# Minibinder replacements against a Sauria galectin

The target was a galectin from Sauria, with the sequence: MHMRYLRVGKIEKYGDNSCRELLVGKFVLMLELPLPYRATIFGGFCPSKSIIVSGSVSPSAQRFHINLKAGNDTAFHLNPRFDENVIVRNSKLNMSWGSEERNLPYGMPLMRGQPFTIWIQCEGHCFKVAVNGQHQFDYKHRICNLLQINMLEVDGDVTLTNIQA

The starting binder had the sequence: MSEETLRQMMAILQKQYDESIDIVERYRRRNKGSNGSAQRFADSIEKQIFKYHQKQAEKLQKLAQ

Backbone model:
């Protein structure tokens, strides 16, 4: 409630401008984030921390991915595939991919041409993934030291509008 | 930066914040009656969203001189 107000006061309703069309200095207000997107995760990606990724799936999208990296390892590879209608989850450890996880107990939550918000929360035993405010699946940790997870990467057939890591 | 440009950027930031909070409220409704862990998760996400947007609003204010 009181956490819903910005400190800088009320913002009047703006006209018909869209986020994609308002470009005022590439580094000041990024309406679209550049791809491939890379950001440091300070302090590791440990229990109770969350990553928020918002954007839109391209109208003719084939695939995109979100990687949580620990050095050269990919601790968590989250890979929506529109050409297979699935979200593939895996890890690349010591230059080798593990077993894919593909189950979608609640169906495919991402759609070509549609906006999305993905939440990835680290918990003690797993990552929890939610899309558009609905839980989708857990992914059990395959690495021991979560403090080593220090990089977020996003690439593929999306436009990104906001990332919080 | 002009006053109109600042107002437009602040409006965009406010809209992004409102949309993010709507998603949190949707999550809360979908998990109504569950144990406290889902509500604690939603609270954590909401705090993160607020902190991020507060920081962005402060950056815009500084650019406006």
């Amino acid at each position: 409630m009181h956490m819903r107000y910005l400190r800088v006061g009320k913002i009047e309703k703006y006209g018909d401008n869209s986020c994609r069309e308002l470009l005022v200095g590439k580094f000041v207000l990024m309406l679209e984030l550049p791809l491939p997107y890379r950001a440091t995760i300070f302090g590791g990606f440990c229990p109770s921390k969350s990553i928020i990724v918002s954007g839109s799936v391209s109208p003719s999208a084939q695939r995109f991915h979100i990687n949580l990296k620990a050095g050269n390892d990919t601790a968590f590879h989250l890979n929506p595939r529109f050409d297979e209608n699935v979200i593939v989850r895996n890890s690349k450890l010591n230059m080798s991919w593990g077993s894919e996880e593909r189950n979608l107990p609640y169906g495919m939550p991402l759609m070509r041409g549609q906006p999305f918000t993905i939440w990835i929360q680290c918990e003690g035993h797993c990552f929890k993934v939610a899309v558009n405010g609905q839980h989708q699946f857990d992914y059990k940790h395959r690495i021991c030291n979560l403090l080593q997870i220090n990089m977020l990467e996003v690439d593929g057939d999306v436009t990104l509008t906001n990332i919080q890591a | 930066m002009s006053e109109e440009t600042l107002r437009q950027m602040m409006a965009i930031l406010q809209k992004q914040y409102d949309e993010s909070i709507d998603i949190v409220e949707r999550y809360r409704r979908r998990n109504k009656g569950s144990n406290g862990s889902a509500q604690r998760f939603a609270d954590s996400i909401e705090k993160q969203i607020f902190k991020y947007h507060q920081k962005q609003a402060e950056k815009l204010q500084k650019l406006a001189q």

Nothing was tested at the bench; all structures and effects on binding are computed predictions.

## E58T

The predicted effect of E58T on binding, judged against the starting design, was neutral. Binder position 58, in helix 2, had no lasting contact with the target as either glutamate or threonine, which probably explains why the charge was dispensable. The binder moved and brought its H53 against target L6, to no clear benefit. The starting design remained the current lead.

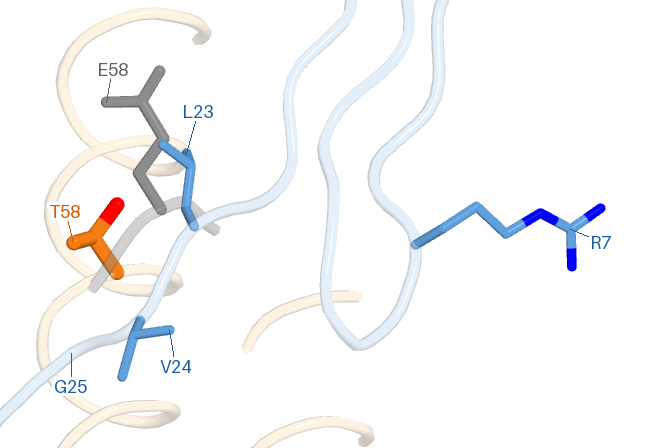
E58T near target R7, L23, V24 and G25, with the old side chain in gray, the new one in orange and target residues in blue. Only one of the repeated predictions is pictured each time, with dashes for its possible hydrogen bonds; the text goes by what most predictions agree on, which may be fewer bonds.

## H53L

When the binder took on H53L, the result was a large predicted loss of binding. H53, in helix 2, had only grazed target L6 and Q164, yet with leucine there the binder could not be placed reliably on the target. Histidine's flat, polar ring may have suited this spot better than a branched hydrocarbon, but such light contacts do not explain the size of the loss.

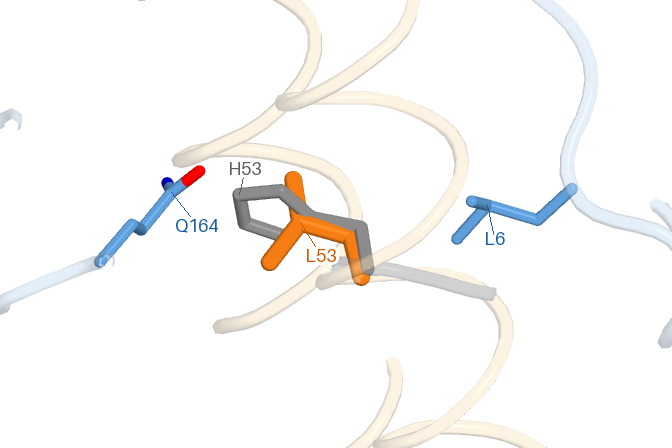
H53L overlaid on the earlier pose, with target L6 and Q164.

## M9L, F41L, H53Y and Q54E

Computed against the current lead, the mutant with M9L, F41L, H53Y and Q54E came out strongly negative for binding. Binder M9 had rested on target V24, and binder F41 on target W119 and Q121. H53 and Q54 had only brushed the target around its L6. No dependable bound arrangement emerged for the mutant. Removing the aromatic ring beside target W119 may have contributed, but its effect could not be separated from the others.

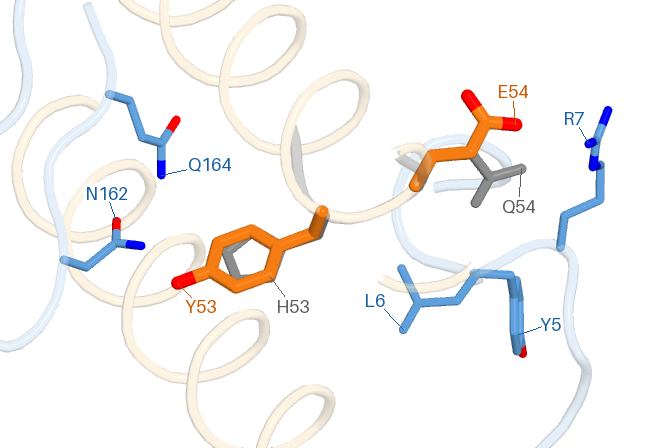
H53Y and Q54E superimposed on the earlier pose, with target Y5, L6, R7, N162 and Q164.

## R30L

Carrying R30L, the binder formed a predicted interaction that roughly matched that of the current lead. R30, in helix 1, had hydrogen-bonded to the backbone of target N132 and G133 and lain against G133 and Q134. Leucine, whose side chain cannot form hydrogen bonds, kept only the contact with target Q134. The binder also shifted, breaking the salt bridge between its E46 and target R4. These polar links therefore seemed inessential, but the replacement offered no gain and was not kept.

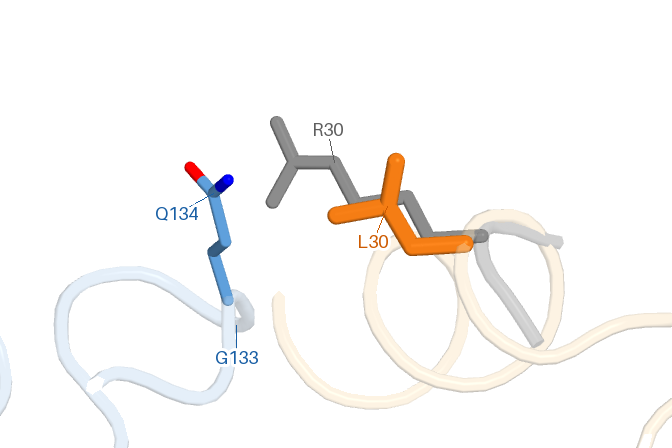
R30L beside target G133 and Q134, with the old binder laid onto the new pose.

## I21V, F41L, Q54E and E58R

Together, I21V, F41L, Q54E and E58R made predicted binding much weaker, leaving no well-defined complex. I21V shortened a side chain that had leaned on target R4, and F41L again removed the ring next to target W119 and Q121. The other replacements altered charge on helix 2, where Q54 had skimmed target L6 and R7 and E58 had no regular partner. F41L and Q54E had now appeared together in two poor mutants, which cast suspicion on both without isolating either.

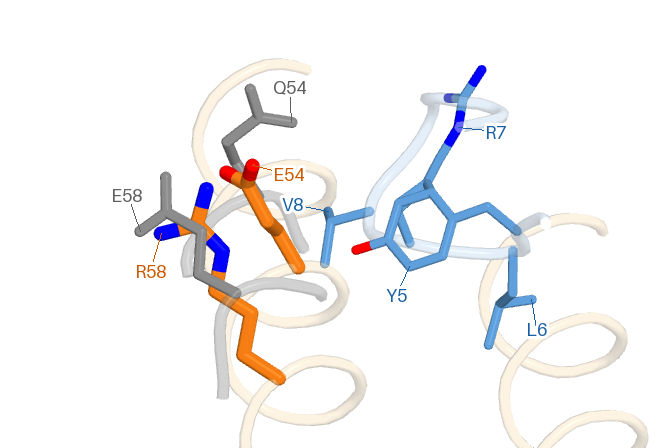
Q54E and E58R, shown with target Y5, L6, R7 and V8.

## F50W

Following F50W, modelled binding to the target was essentially unaltered. F50, in binder helix 2, had made no persistent contact, whereas the larger tryptophan reached target R4, Y5 and L6. The pose changed, and binder H53 also settled against target L6. Extra contact with this N-terminal loop apparently did not suffice to improve the design, and the current lead kept F50.

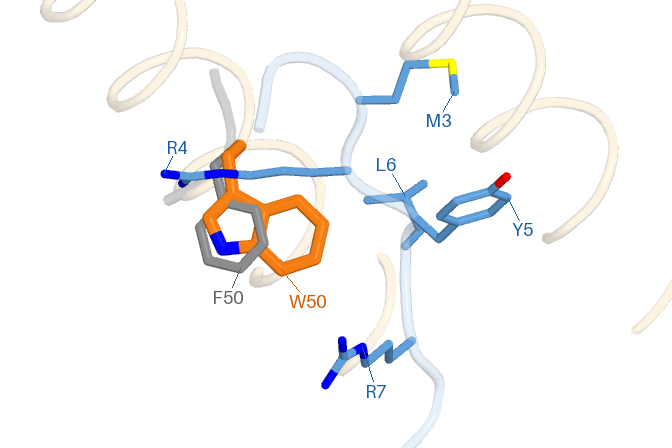
F50W alongside the target stretch from M3 to R7.

## Y17W, Y27H, F50V and Q54Y

The effect of Y17W, Y27H, F50V and Q54Y, judged against the current lead, was a large reduction in predicted binding. In helix 1, Y17 had lain on target L6, and Y27 on target W119 and G133. In helix 2, F50 and Q54 had engaged the target little or not at all. The mutant had no convincing placement. A smaller, more polar ring at position 27 might have covered target W119 less well, or the added bulk at 17 and 54 might have fitted poorly; neither idea was tested alone.

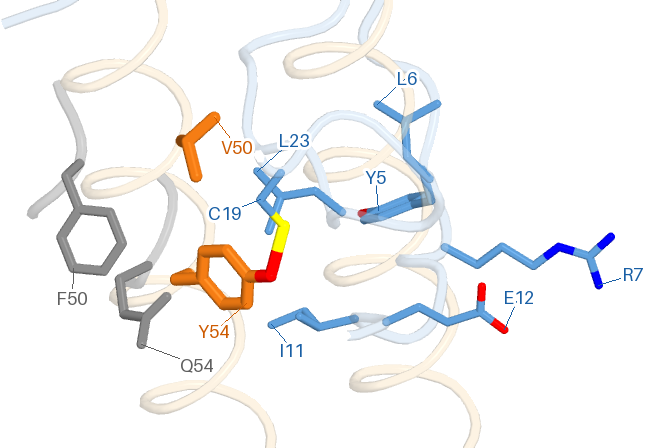
Q54Y and F50V, with target residues including Y5, L6, R7 and L23.

## Q48M

Once the binder took on Q48M, the predicted result was a severe loss of binding. Q48, in helix 2, had sat against target S50 and hydrogen-bonded to its backbone. Methionine has a similar reach but lacks the amide, and the mutant found no settled position on the target. This suggested that the site needed a hydrogen-bonding group and that filling the space was not enough.

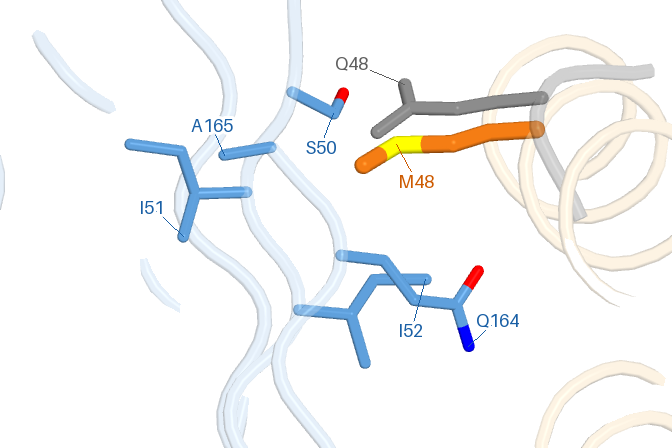
Q48M with target S50, I51, I52, Q164 and A165.

## I12E

Computed against the current lead, I12E was sharply negative for binding. I12, in helix 1, had made only glancing contact with target L29, but glutamate there left the complex poorly defined. A carboxylate is costly to strip of water next to a leucine, so this edge of the interface may have needed a nonpolar side chain even where contact was light.

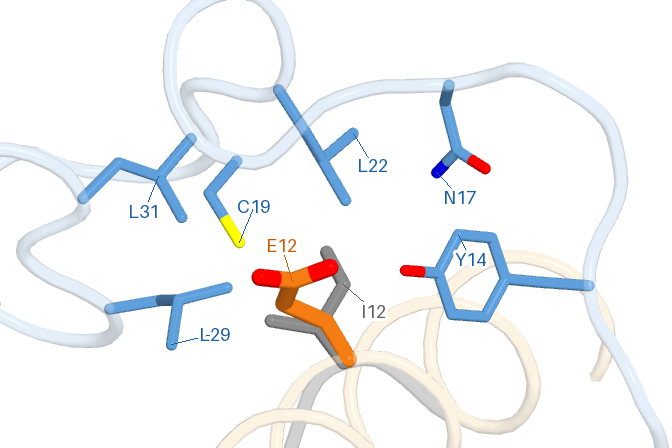
I12E placed on the earlier pose, with target residues including L22, L29 and L31.

## Q48A

Carrying Q48A, the binder was predicted to interact far more weakly than the current lead did. Alanine could neither reach the backbone of target S50 with a hydrogen bond nor fill the space beside it, and no reliable pose emerged. With both a long and a short nonpolar side chain faring badly, the glutamine amide looked like the important feature.

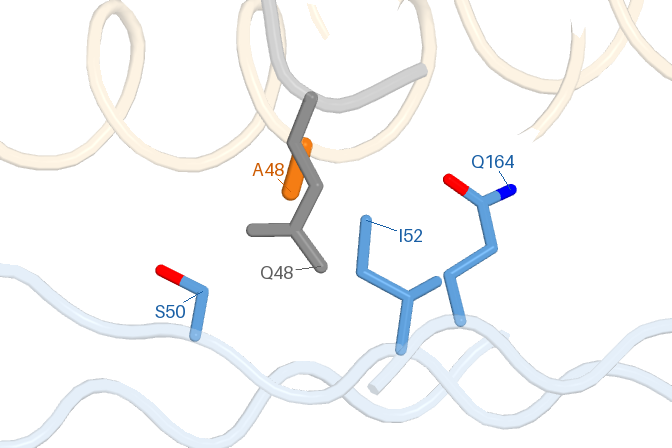
Q48A near target S50, I52 and Q164.

## K47E

K47E made computed binding much weaker. K47, in helix 2, had no stable contact with the target, yet reversing its charge left the binder without a trustworthy placement. The contacts do not explain this result. Altered electrostatics within the binder, where E46 sits next door, is one possibility. The starting design was still the current lead.

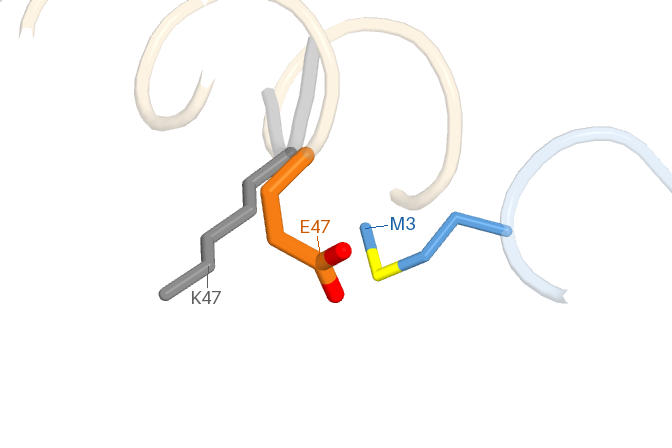
K47E overlaid on the earlier pose, with target M3.

## M10Q, L13I, E25K and L63A

Following M10Q, L13I, E25K and L63A, predicted binding to the target was enhanced. In helix 1, position 10 gave up its contact with target V8, the new I13 lightly met target L6 and L29, and position 25 lost a faint contact with target R4. Near the end of helix 2, A63 lay against target F27, whereas L63 had had no steady partner.

The binder also repositioned. Its M9 gained contact with target L22, its I12 with target L29 and its K59 with target F27, while its I45 left target I52. Closer engagement of the hydrophobic patch around target F27 plausibly accounted for the gain, although no single replacement could be credited. This mutant became the current lead, with all four replacements carried forward.

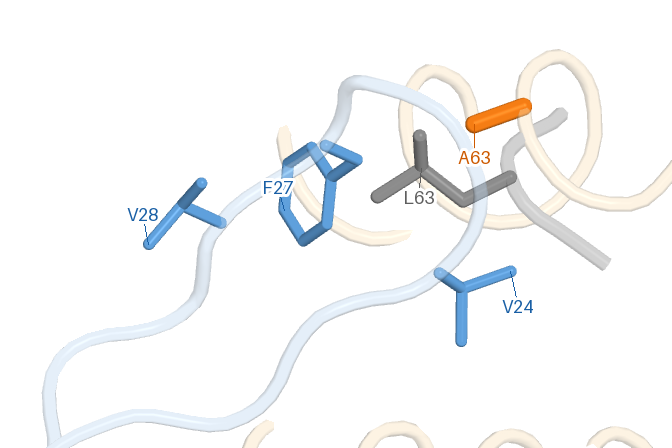
L63A with target V24, F27 and V28.

## F41Q

The effect of F41Q, judged against the new current lead, was a steep reduction in predicted binding. The phenyl ring of binder F41 had rested on target W119 and Q121, and with glutamine in its place no clear complex was found. A flexible, polar side chain was probably a poor substitute for a flat hydrophobic face against the target's tryptophan.

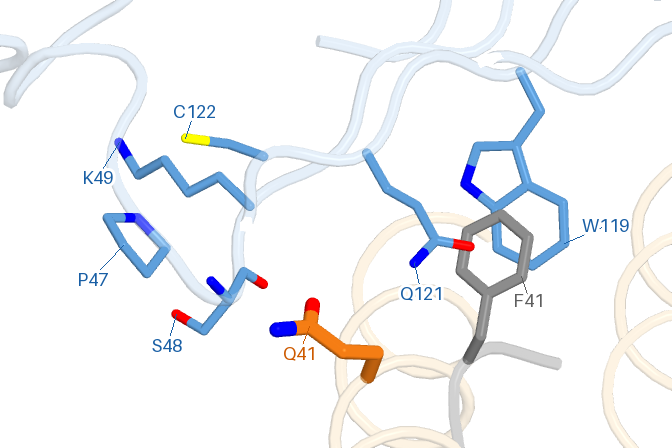
F41Q with target residues including S48, W119 and Q121.

## F41W

When the binder took on F41W, the result was an improvement in predicted binding. Tryptophan retained the contacts with target W119 and Q121, extended to K128 and A130, and formed a hydrogen bond with target S50. Nearby, binder I45 regained target I52, and binder Q48 moved its packing from target S50 to I52 while keeping its backbone hydrogen bond. Binder Y17 also reached target M3.

The indole offers both a broader aromatic surface and an NH donor, which likely suited this partly hydrophobic, partly polar site. A need for a ring would also fit F41Q and the two mutants containing F41L. The W41 mutant became the current lead.

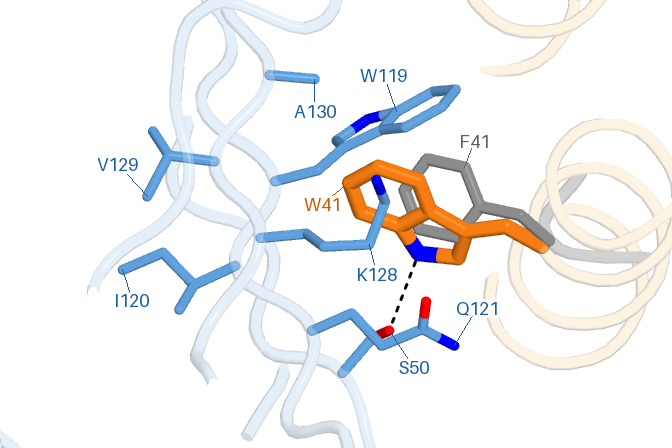
F41W with target residues including S50, W119, Q121, K128 and A130.

## M9V, I13V, H53V and A64Y

Computed against the current lead, the combination of M9V, I13V, H53V and A64Y was heavily negative for binding. By this stage binder M9 lay among target L22, V24, F27 and L29, with binder I13 also on L29. H53 had just reached target M3 and Q164, and A64 had skirted target R7, V8 and V24. The mutant could not be positioned with any certainty. Shorter side chains may have underfilled the hydrophobic patch, though valine's low helix propensity or the bulk of Y64 could also have been responsible.

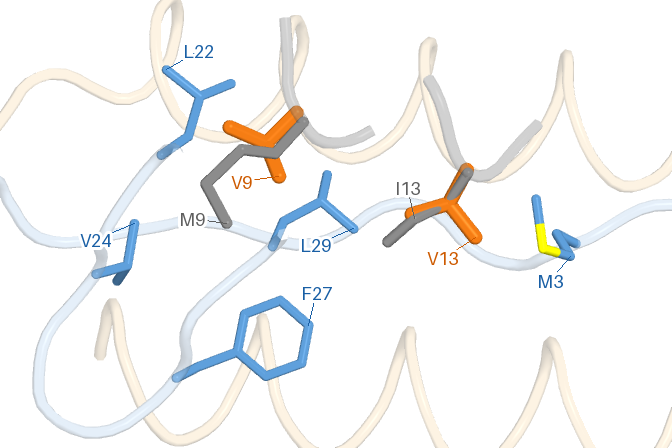
M9V and I13V superimposed on the earlier pose, with target M3, L22, V24, F27 and L29.

## I12L, I13A, I23L and Q61M

Carrying I12L, I13A, I23L and Q61M, the binder formed a weaker predicted interaction than the current lead. Its L12 kept target L31 but exchanged L29 for R7, and its A13 also lost target L29, only grazing Y5 and R7. Binder L23 held target T117 and N132 but not W119, and M61 lacked the contact Q61 had made with target L6.

As the pose moved, binder Q56 left target F27. Binder R30 traded its backbone hydrogen bonds to target N132 and G133 for a bond to Q134, and binder R26 took up the N132 backbone. The new polar links seemingly did not offset the lost hydrophobic packing, though the individual replacements were not isolated. None was kept.

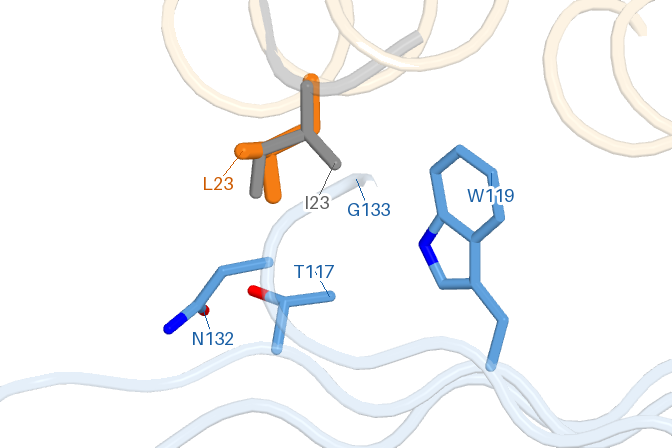
I23L with target T117, W119, N132 and G133.

## Q48A, revisited

Following Q48A, this time on the lead carrying W41, predicted binding was greatly reduced. Q48 had been hydrogen-bonded to the backbone of target S50 and nestled against target I52, and its removal again left no credible pose. The bond from binder W41 to target S50 apparently could not stand in for it, so Q48 stayed.

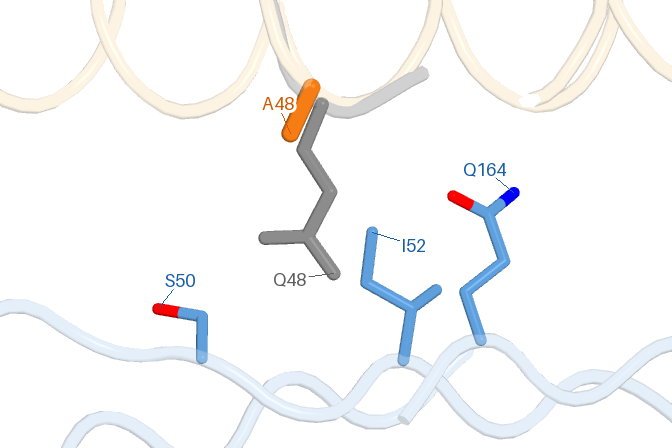
Q48A laid onto the earlier pose, with target S50, I52 and Q164.

## The final design and what the predictions favored

The best design overall carried M10Q, L13I, E25K, F41W and L63A. It was predicted to bind far better than the starting design, with a confidently modelled interface.

Its sequence was: MSEETLRQMQAIIQKQYDESIDIVKRYRRRNKGSNGSAQRWADSIEKQIFKYHQKQAEKLQKAAQ

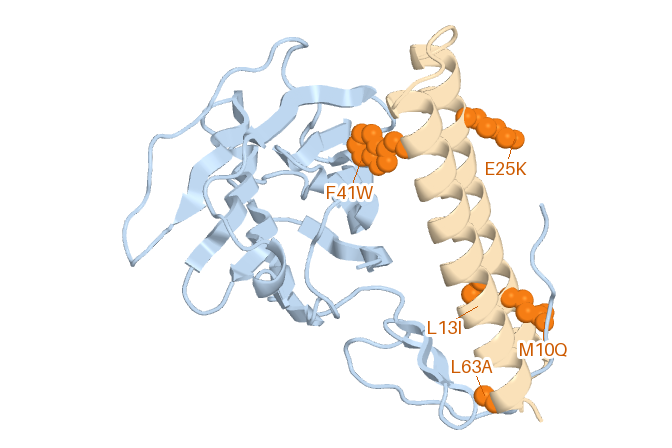
The whole final complex, with the target in pale blue, the binder in pale orange and the side chains that differ from the start as orange spheres.

The predictions favored a binder that surrounded target W119 and I52 with nonpolar and aromatic side chains, here I23, V24, Y27, W41, I45 and I49. Single replacements gave the clearest evidence for a large aromatic residue at binder position 41, best of all tryptophan, and for glutamine at 48, bonded to the backbone of target S50. Binder Y52 hydrogen-bonded to target N162 in both the first and final designs but was never varied.

They also favored covering the patch formed by target L22, V24, F27 and L29 with hydrophobic residues, here binder M9, I12, I13, L60 and a small A63, although this evidence came mostly from combined replacements. Threonine at binder position 58, leucine at 30 and tryptophan at 50 were tolerated without benefit. The predictions argued against glutamine at 41, nonpolar side chains at 48 and glutamate at 12, and also against H53L and K47E, even though those positions made little or no contact with the target.